Tuning a minibinder against rubrerythrin

The starting design is a 65-residue minibinder that lays two helices and their neighboring loops against a mostly helical face of rubrerythrin from Bacillota. All structures here, and every gain, loss or lack of change in affinity, are computational estimates rather than measurements.

Target sequence: MDYGYYDYGYYIGLVKRLEEYIQDELQDSAYYKELAKLAPTDFSKEIILGFSQDEAMHAENFQRTYYMITGRYYMPGPIEPIVISDYEDALKQRVLAETRDYKKYGEEYLMAPNKYLKDLFFNTRTVEAQHAMRISILFEED

Starting binder sequence: MTIDPAEILRRLARRGILDADEIRDVGDVFYQLSAEADSSELIDPDELEGITPEEVQEIVEEAEA

Backbone model:
Amino acid sequence: MDYGYYDYGYYIGLVKRLEEYIQDELQDSAYYKELAKLAPTDFSKEIILGFSQDEAMHAENFQRTYYMITGRYYMPGPIEPIVISDYEDALKQRVLAETRDYKKYGEEYLMAPNKYLKDLFFNTRTVEAQHAMRISILFEED
Amino acid sequence: MTIDPAEILRRLARRGILDADEIRDVGDVFYQLSAEADSSELIDPDELEGITPEEVQEIVEEAEA
């Protein structure tokens, strides 16, 4: 990693953003586990559980990156309670959330100063786009 | 299994699930994903049909109508 060309402030900021991202991904993973319980078919349930696993993997990748920068792992806070009253409304909210995460991680990709960080954020945002598309298919299970 | 992003986006618009601004945001993501299918190891290009910015705009306009 060659970051002698980049502002020390970038990595201070990145560390704080990674803490937020780790928490967000763990929350999203837990959210998808709860959503899967409401899935109307085994097909939809399996897809949604796959999203939960993907979000957990993102958190692990961000923790590894956080460790590489700081020498320690971030200690996440608790998962906020998840209440889902309407399956289709939840699918809509998740499509929009994944679209926002695609843009967020895309911005991190553009800012990233080296290949490791560019690959991390490119791959993460690409998975978020795949989630948005696959959730959109699940509306057909009505 | 082949995924057709334009068909999916049109159904979201026609069912009123997403409004025109949301269709534009989601449609842009679908376009970017489809445009990257051949160059990404994360996407099976045989699984995903293409969608163009022009198609996204047409569907946005349908949602506005």
């Amino acid at each position: 990693m060659d970051y002698g060309y980049y502002d020390y402030g970038y990595y201070i900021g990145l560390v704080k953003r990674l803490e937020e991202y780790i928490q967000d991904e763990l929350q999203d993973s837990a959210y998808y586990k709860e959503l899967a319980k409401l899935a109307p078919t085994d097909f939809s349930k399996e897809i949604i559980l796959g999203f939960s696993q993907d979000e957990a993997m993102h958190a692990e990748n961000f923790q590894r990156t956080y460790y590489m920068i700081t020498g320690r792992y971030y200690m996440p806070g608790p998962i906020e309670p998840i209440v889902i009253s309407d399956y289709e409304d939840a699918l809509k909210q998740r499509v929009l959330a994944e679209t926002r995460d695609y843009k967020k991680y895309g911005e991190e990709y553009l800012m990233a100063p080296n290949k490791y960080l560019k690959d991390l954020f490119f791959n993460t945002r690409t998975v978020e786009a795949q989630h948005a598309m696959r959730i959109s298919i699940l509306f057909e299970e009505d | 299994m082949t995924i057709d992003p334009a068909e999916i986006l049109r159904r979201l618009a026609r069912r009123g699930i997403l409004d025109a601004d949301e269709i534009r945001d989601v449609g842009d993501v679908f376009y970017q994903l489809s445009a990257e299918a051949d160059s990404s190891e994360l996407i099976d290009p045989d699984e995903l049909e293409g969608i163009t910015p022009e198609e996204v705009q047409e569907i946005v306009e349908e949602a506005e109508a």

The binder's I3, P5, I8 and L12 cover the target's M133, S136, I137 and F139. From the second helix, V26, V29, F30 and L33 lie across a surface that includes target V95, Y102, A129 and M133, and the loop that follows adds L42, I43 and L48. Salt bridges accompany this packing, such as binder D25 to target K103 and binder E36 to target R125. Each step below is made on the best design so far, the baseline, and compared with it.

The first replacement, R15->G, is expected to reduce affinity sharply. In the first helix, the arginine forms a salt bridge with target E88 and a hydrogen bond to the backbone of target F139. The variant cannot be placed reliably on the target, so the cause is an inference: glycine gives up those side-chain interactions and may also loosen the helix. R15 stays.

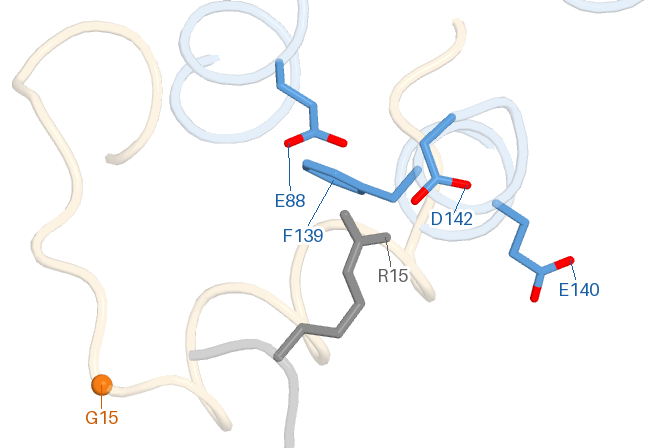
R15->G laid onto the earlier design's pose, with the old side chain in gray, the new residue in orange and target E88, F139, E140 and D142 in blue. Each close-up shows one of several predicted models, with close polar atoms joined by dashes; only those that persist from model to model count as bonds in the text.

With S39->E, predicted affinity is about the same. Neither serine nor glutamate keeps a steady hold on the target from this loop position, so the added charge apparently finds no partner, and the baseline stands.

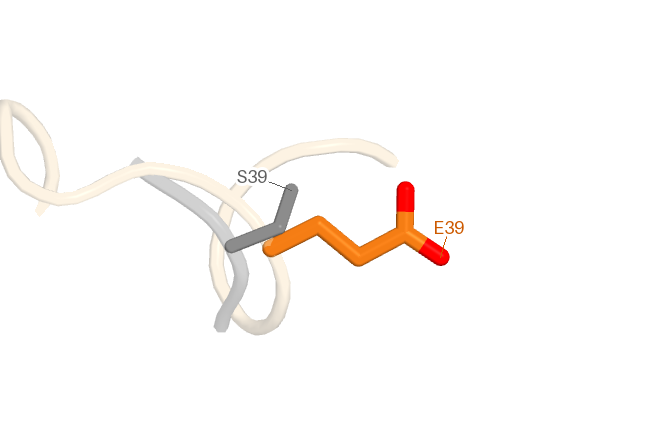
S39->E, with no target residue close enough to be drawn.

Next, E41->P is expected to enhance affinity. The contacts do not explain this, since neither residue engages the target consistently. Proline restricts the backbone and might steady the loop that presents binder L42 and I43 to target T126. P41 joins the baseline.

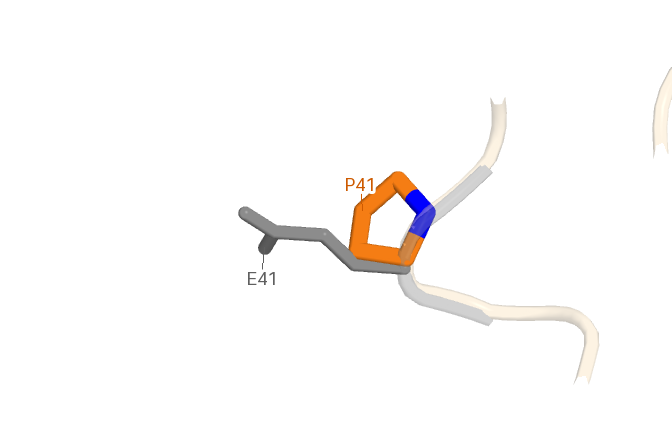
E41->P, with no target residue within drawing range.

D21->E leaves predicted affinity essentially unchanged. The replacement lengthens an acidic side chain in the second helix, but neither version makes a lasting target contact. D21 is retained.

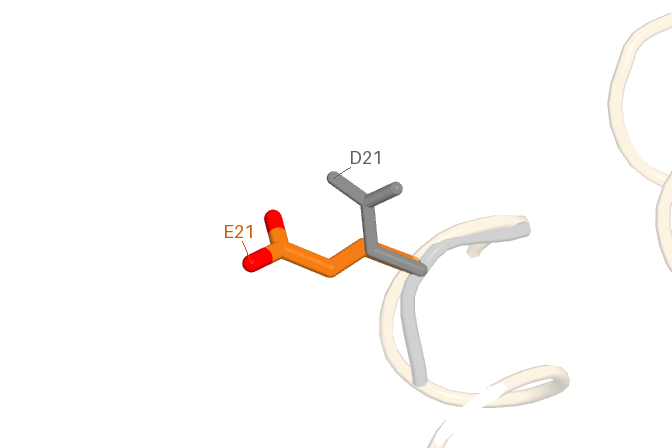
D21->E, with no target residue near enough to show.

For L12->R, predicted affinity holds level. Like leucine, the arginine rests against target F139 from the first helix, and it adds a hydrogen bond to the backbone of target S136. Elsewhere, binder I17 and F30 gain packing with target K92 and A132, while binder P5 loses target M133. Arginine's long hydrocarbon stem may stand in for leucine, but with no net benefit L12 remains.

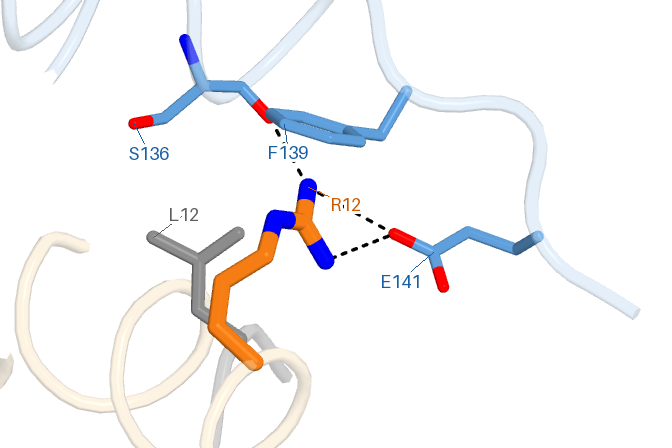
L12->R beside target S136, F139 and E141.

Predicted affinity falls with L48->S. The loop leucine lies against target M133, which serine only grazes. A small polar side chain is probably a poor cover for the greasy methionine, and the baseline keeps L48.

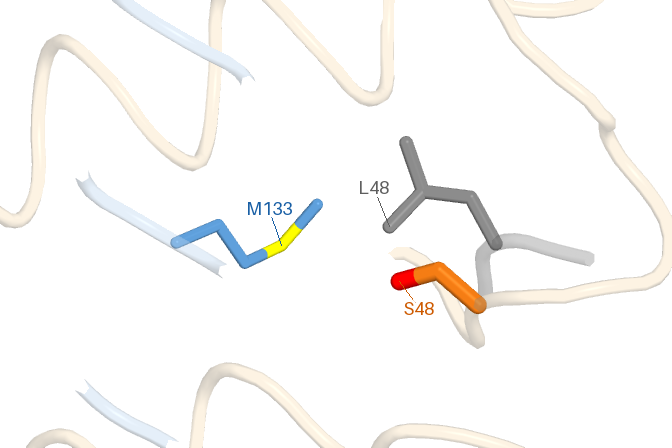
L48->S beside target M133.

With I8->A, predicted affinity rises. In the first helix, isoleucine presses on target S136 and I137, whereas alanine just brushes S136. However, binder M1 now reaches target F43, and binder I3 and I17 add packing with target R134 and K92, although binder L48 loses target M133. Removing bulk may let the surrounding residues settle more favorably. A8 is carried forward with P41.

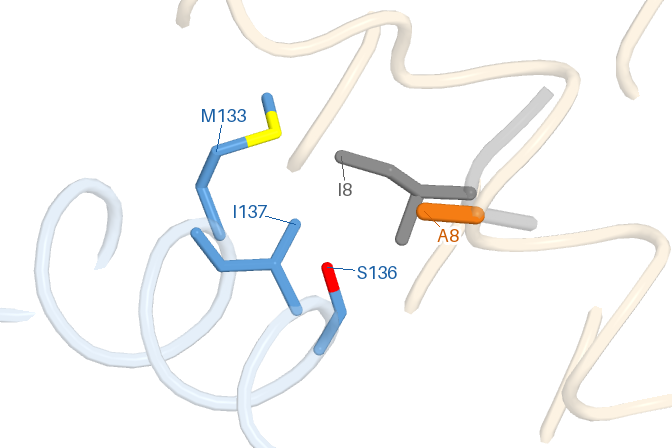
I8->A with target M133, S136 and I137.

D21->E, tried on this updated baseline, again makes no real difference to predicted affinity. Both acids still lack a steady partner on the target, and the replacement is set aside.

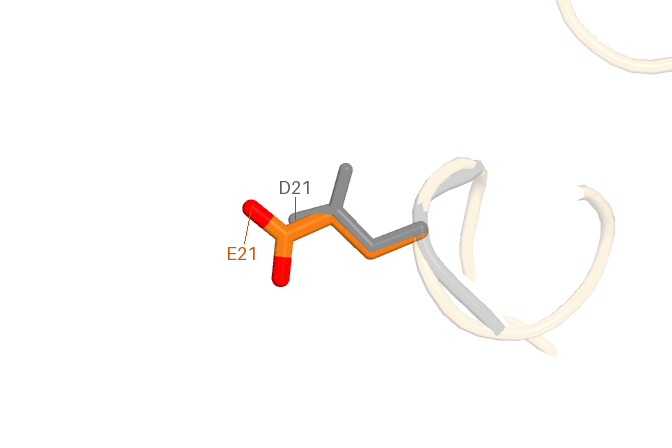
D21->E, with no target residue in drawing distance.

The step R11->I is expected to reduce affinity greatly. In the current baseline, this first-helix arginine lies against target E141 and forms a salt bridge with it, having paired with target E140 at the start. Isoleucine instead touches target I137 and E140. Among other shifts, binder R15 loses a hydrogen bond to the backbone of target E140, and binder F30 loses target S136. Some new packing appears elsewhere, but trading a charge pair for a branched hydrophobe seems to disturb the wider fit. R11 is kept.

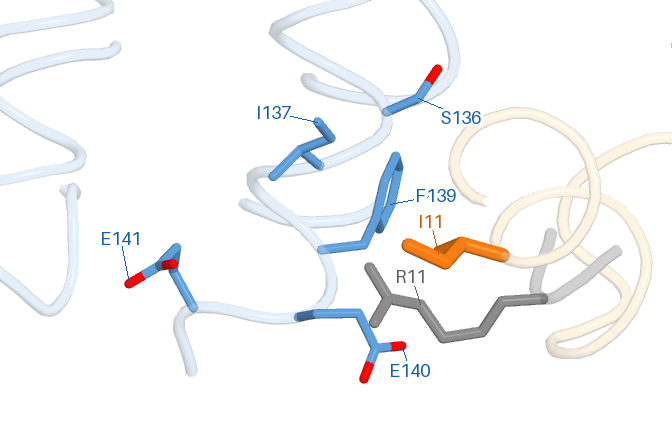
R11->I among target S136, I137, F139, E140 and E141.

With L33->A, predicted affinity falls steeply. Leucine extends from the second helix to target A129, Q130 and M133, while alanine meets only target Y102. Neighboring contacts rearrange too, with binder V29 leaving target A129 and picking up target K103. A methyl group is probably too small to fill this central patch, so L33 stays.

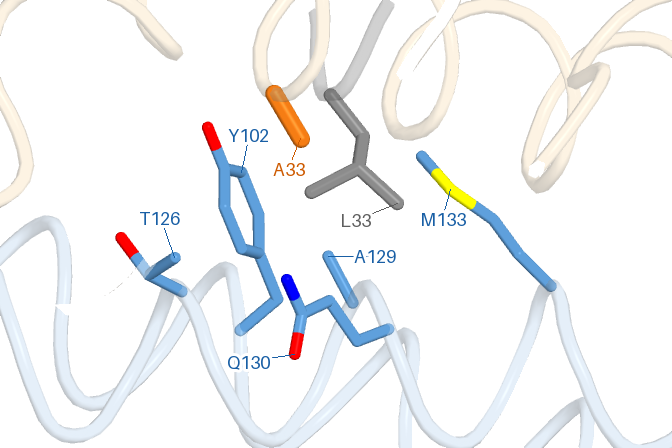
L33->A with target Y102, T126, A129, Q130 and M133.

P5->L is expected to enhance affinity. Both residues contact target M133 from the beginning of the first helix, but with leucine present, binder E47 and L48 also close against that methionine, while binder R11 draws away from target E141. Fuller enclosure of target M133 is a plausible reason for the gain. The baseline now carries P5->L/I8->A/E41->P.

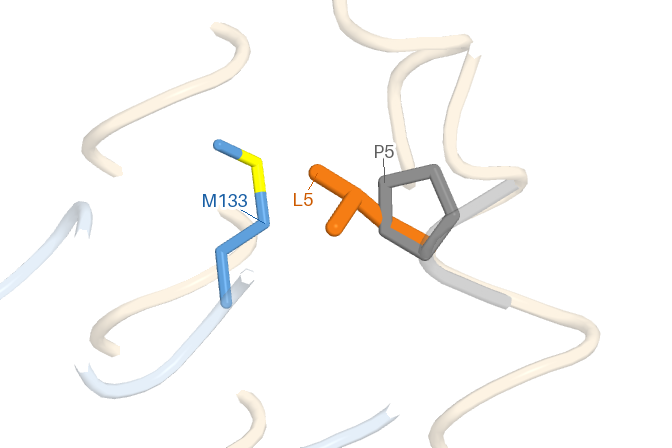
P5->L beside target M133.

L42->I has a neutral effect on predicted affinity. Either isomer sits against target N123 and T126, and the hydrogen bond from the loop's backbone to target Q130 persists. The position of the branch seems to matter little, and L42 is retained.

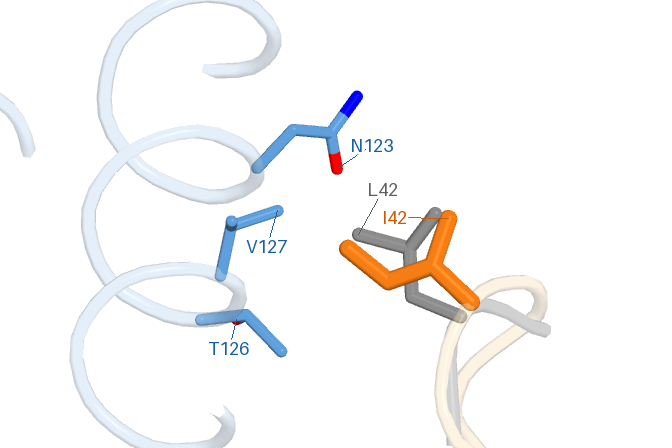
L42->I near target N123, T126 and V127.

After Q32->E, predicted affinity is much as before. Glutamate preserves this second-helix position's packing with target Y102 and adds a hydrogen bond to it. The cost of taking water away from a charged group may cancel the benefit of that bond. Q32 stays.

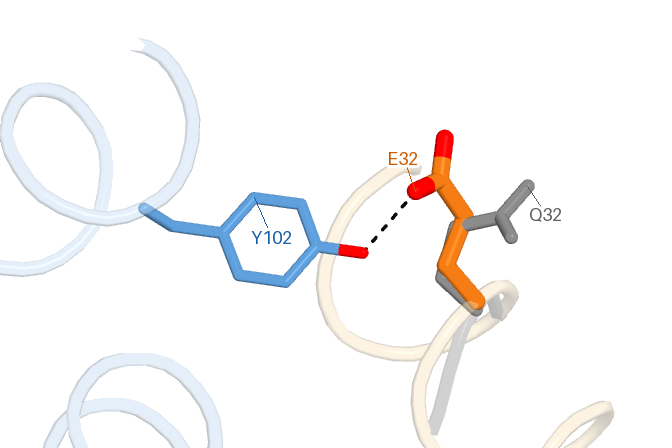
Q32->E beside target Y102.

R11->S also leaves predicted affinity about where it was. In this baseline the arginine only skims target S136 and I137, so there is probably little to lose by removing it. Serine makes a hydrogen bond to target E140, and binder E22 regains a salt bridge with target K92, but the replacement is not adopted.

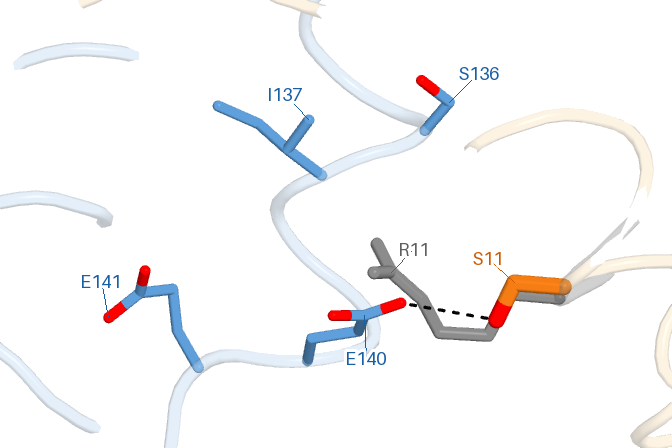
R11->S with target S136, I137, E140 and E141.

With R11->H, no appreciable change in affinity is expected. Histidine swaps the arginine's glancing contacts for a hydrogen bond to the backbone of target E140. This suggests that the position accepts polar groups of different sizes, and the baseline is unchanged.

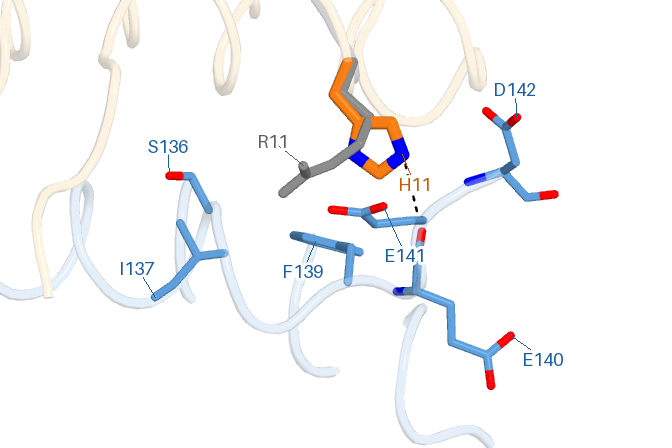
R11->H among target S136, I137 and F139 through D142.

Predicted affinity stays level with L48->F. Phenylalanine covers target M133 as leucine does, although binder M1 loses target F43. Together with the earlier serine result, this points to a preference for a sizable hydrophobe, with no reward for an aromatic ring. L48 remains.

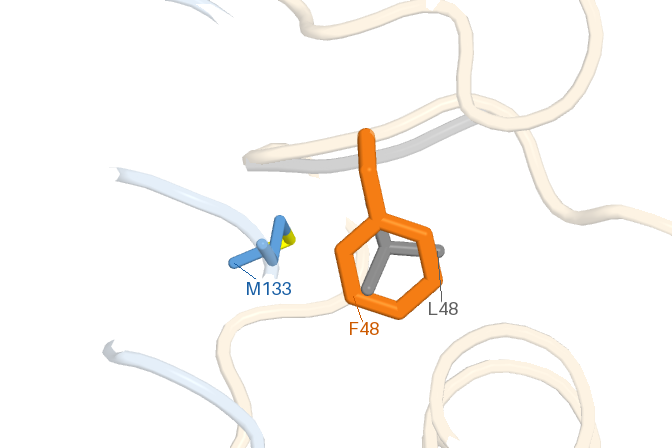
L48->F next to target M133.

R11->E is roughly neutral for predicted affinity, despite reversing the charge near an acidic target loop. Arginine hardly reaches target S136 and I137, and glutamate hardly reaches target E140, so R11 stays. Since serine, histidine and glutamate are all tolerated, positive charge looks dispensable here. The earlier isoleucine penalty could reflect its branched, nonpolar shape or the different baseline, in which arginine still made a salt bridge.

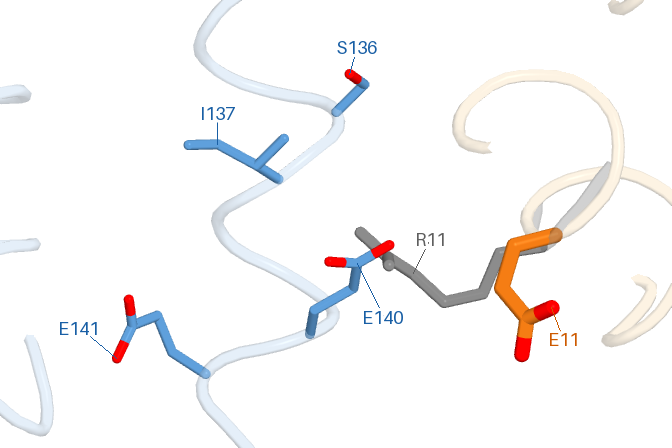
R11->E with target S136, I137, E140 and E141.

I3->S is expected to reduce affinity substantially. From the N-terminal loop, isoleucine spans target M133, R134 and I137. Serine still touches M133 and I137 but loses R134, and binder E47 slips off target M133. The remaining contacts probably bury much less nonpolar surface, and I3 is kept.

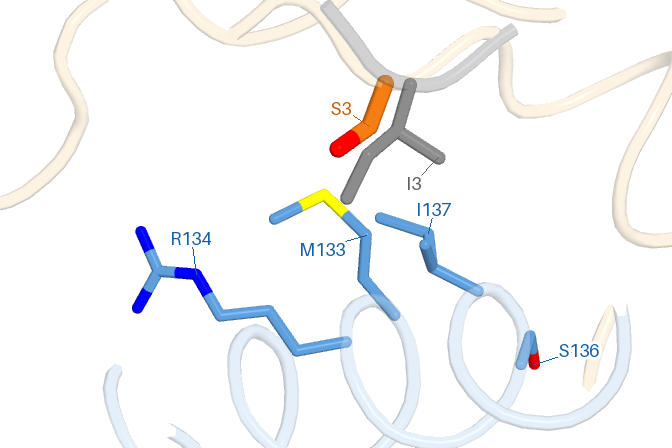
I3->S with target M133, R134, S136 and I137.

The best design overall is P5->L/I8->A/E41->P, with a confidently modelled interface and predicted affinity far above that of the start.

Final binder sequence: MTIDLAEALRRLARRGILDADEIRDVGDVFYQLSAEADSSPLIDPDELEGITPEEVQEIVEEAEA

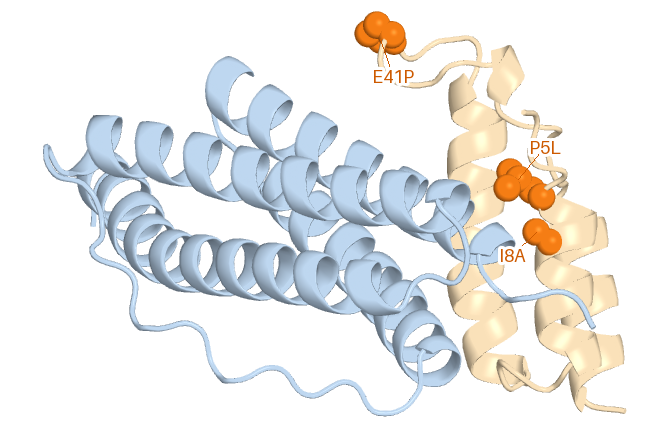
The whole final complex, with the target in pale blue, the binder in pale orange and the side chains of P5->L/I8->A/E41->P as orange spheres.

For this target, the predictions favor hydrophobic coverage of M133 and its neighbors, supplied by binder I3, L5, F30, L33 and L48. Substantial nonpolar side chains appear especially important at binder positions 3 and 33, leucine is preferred to proline at 5, and either leucine or phenylalanine serves at 48. They also favor a small alanine at 8, proline in the loop at 41, and arginine over glycine at 15, although R15 has no steady target contact in the final model. Binder L12, I17, L18, V26, V29 and L42 extend the packing, while D25, E36 and E47 pair with target K103, R125 and R134; of these, only positions 12 and 42 were varied.

The changes to avoid in the binder are serine at 3 or 48, alanine at 33, glycine at 15 and, at least where R11 forms a salt bridge, isoleucine at 11. Extra hydrogen bonds from binder positions 11, 12 and 32 bring no clear predicted gain, so the models put a well-fitted nonpolar surface around target M133 first.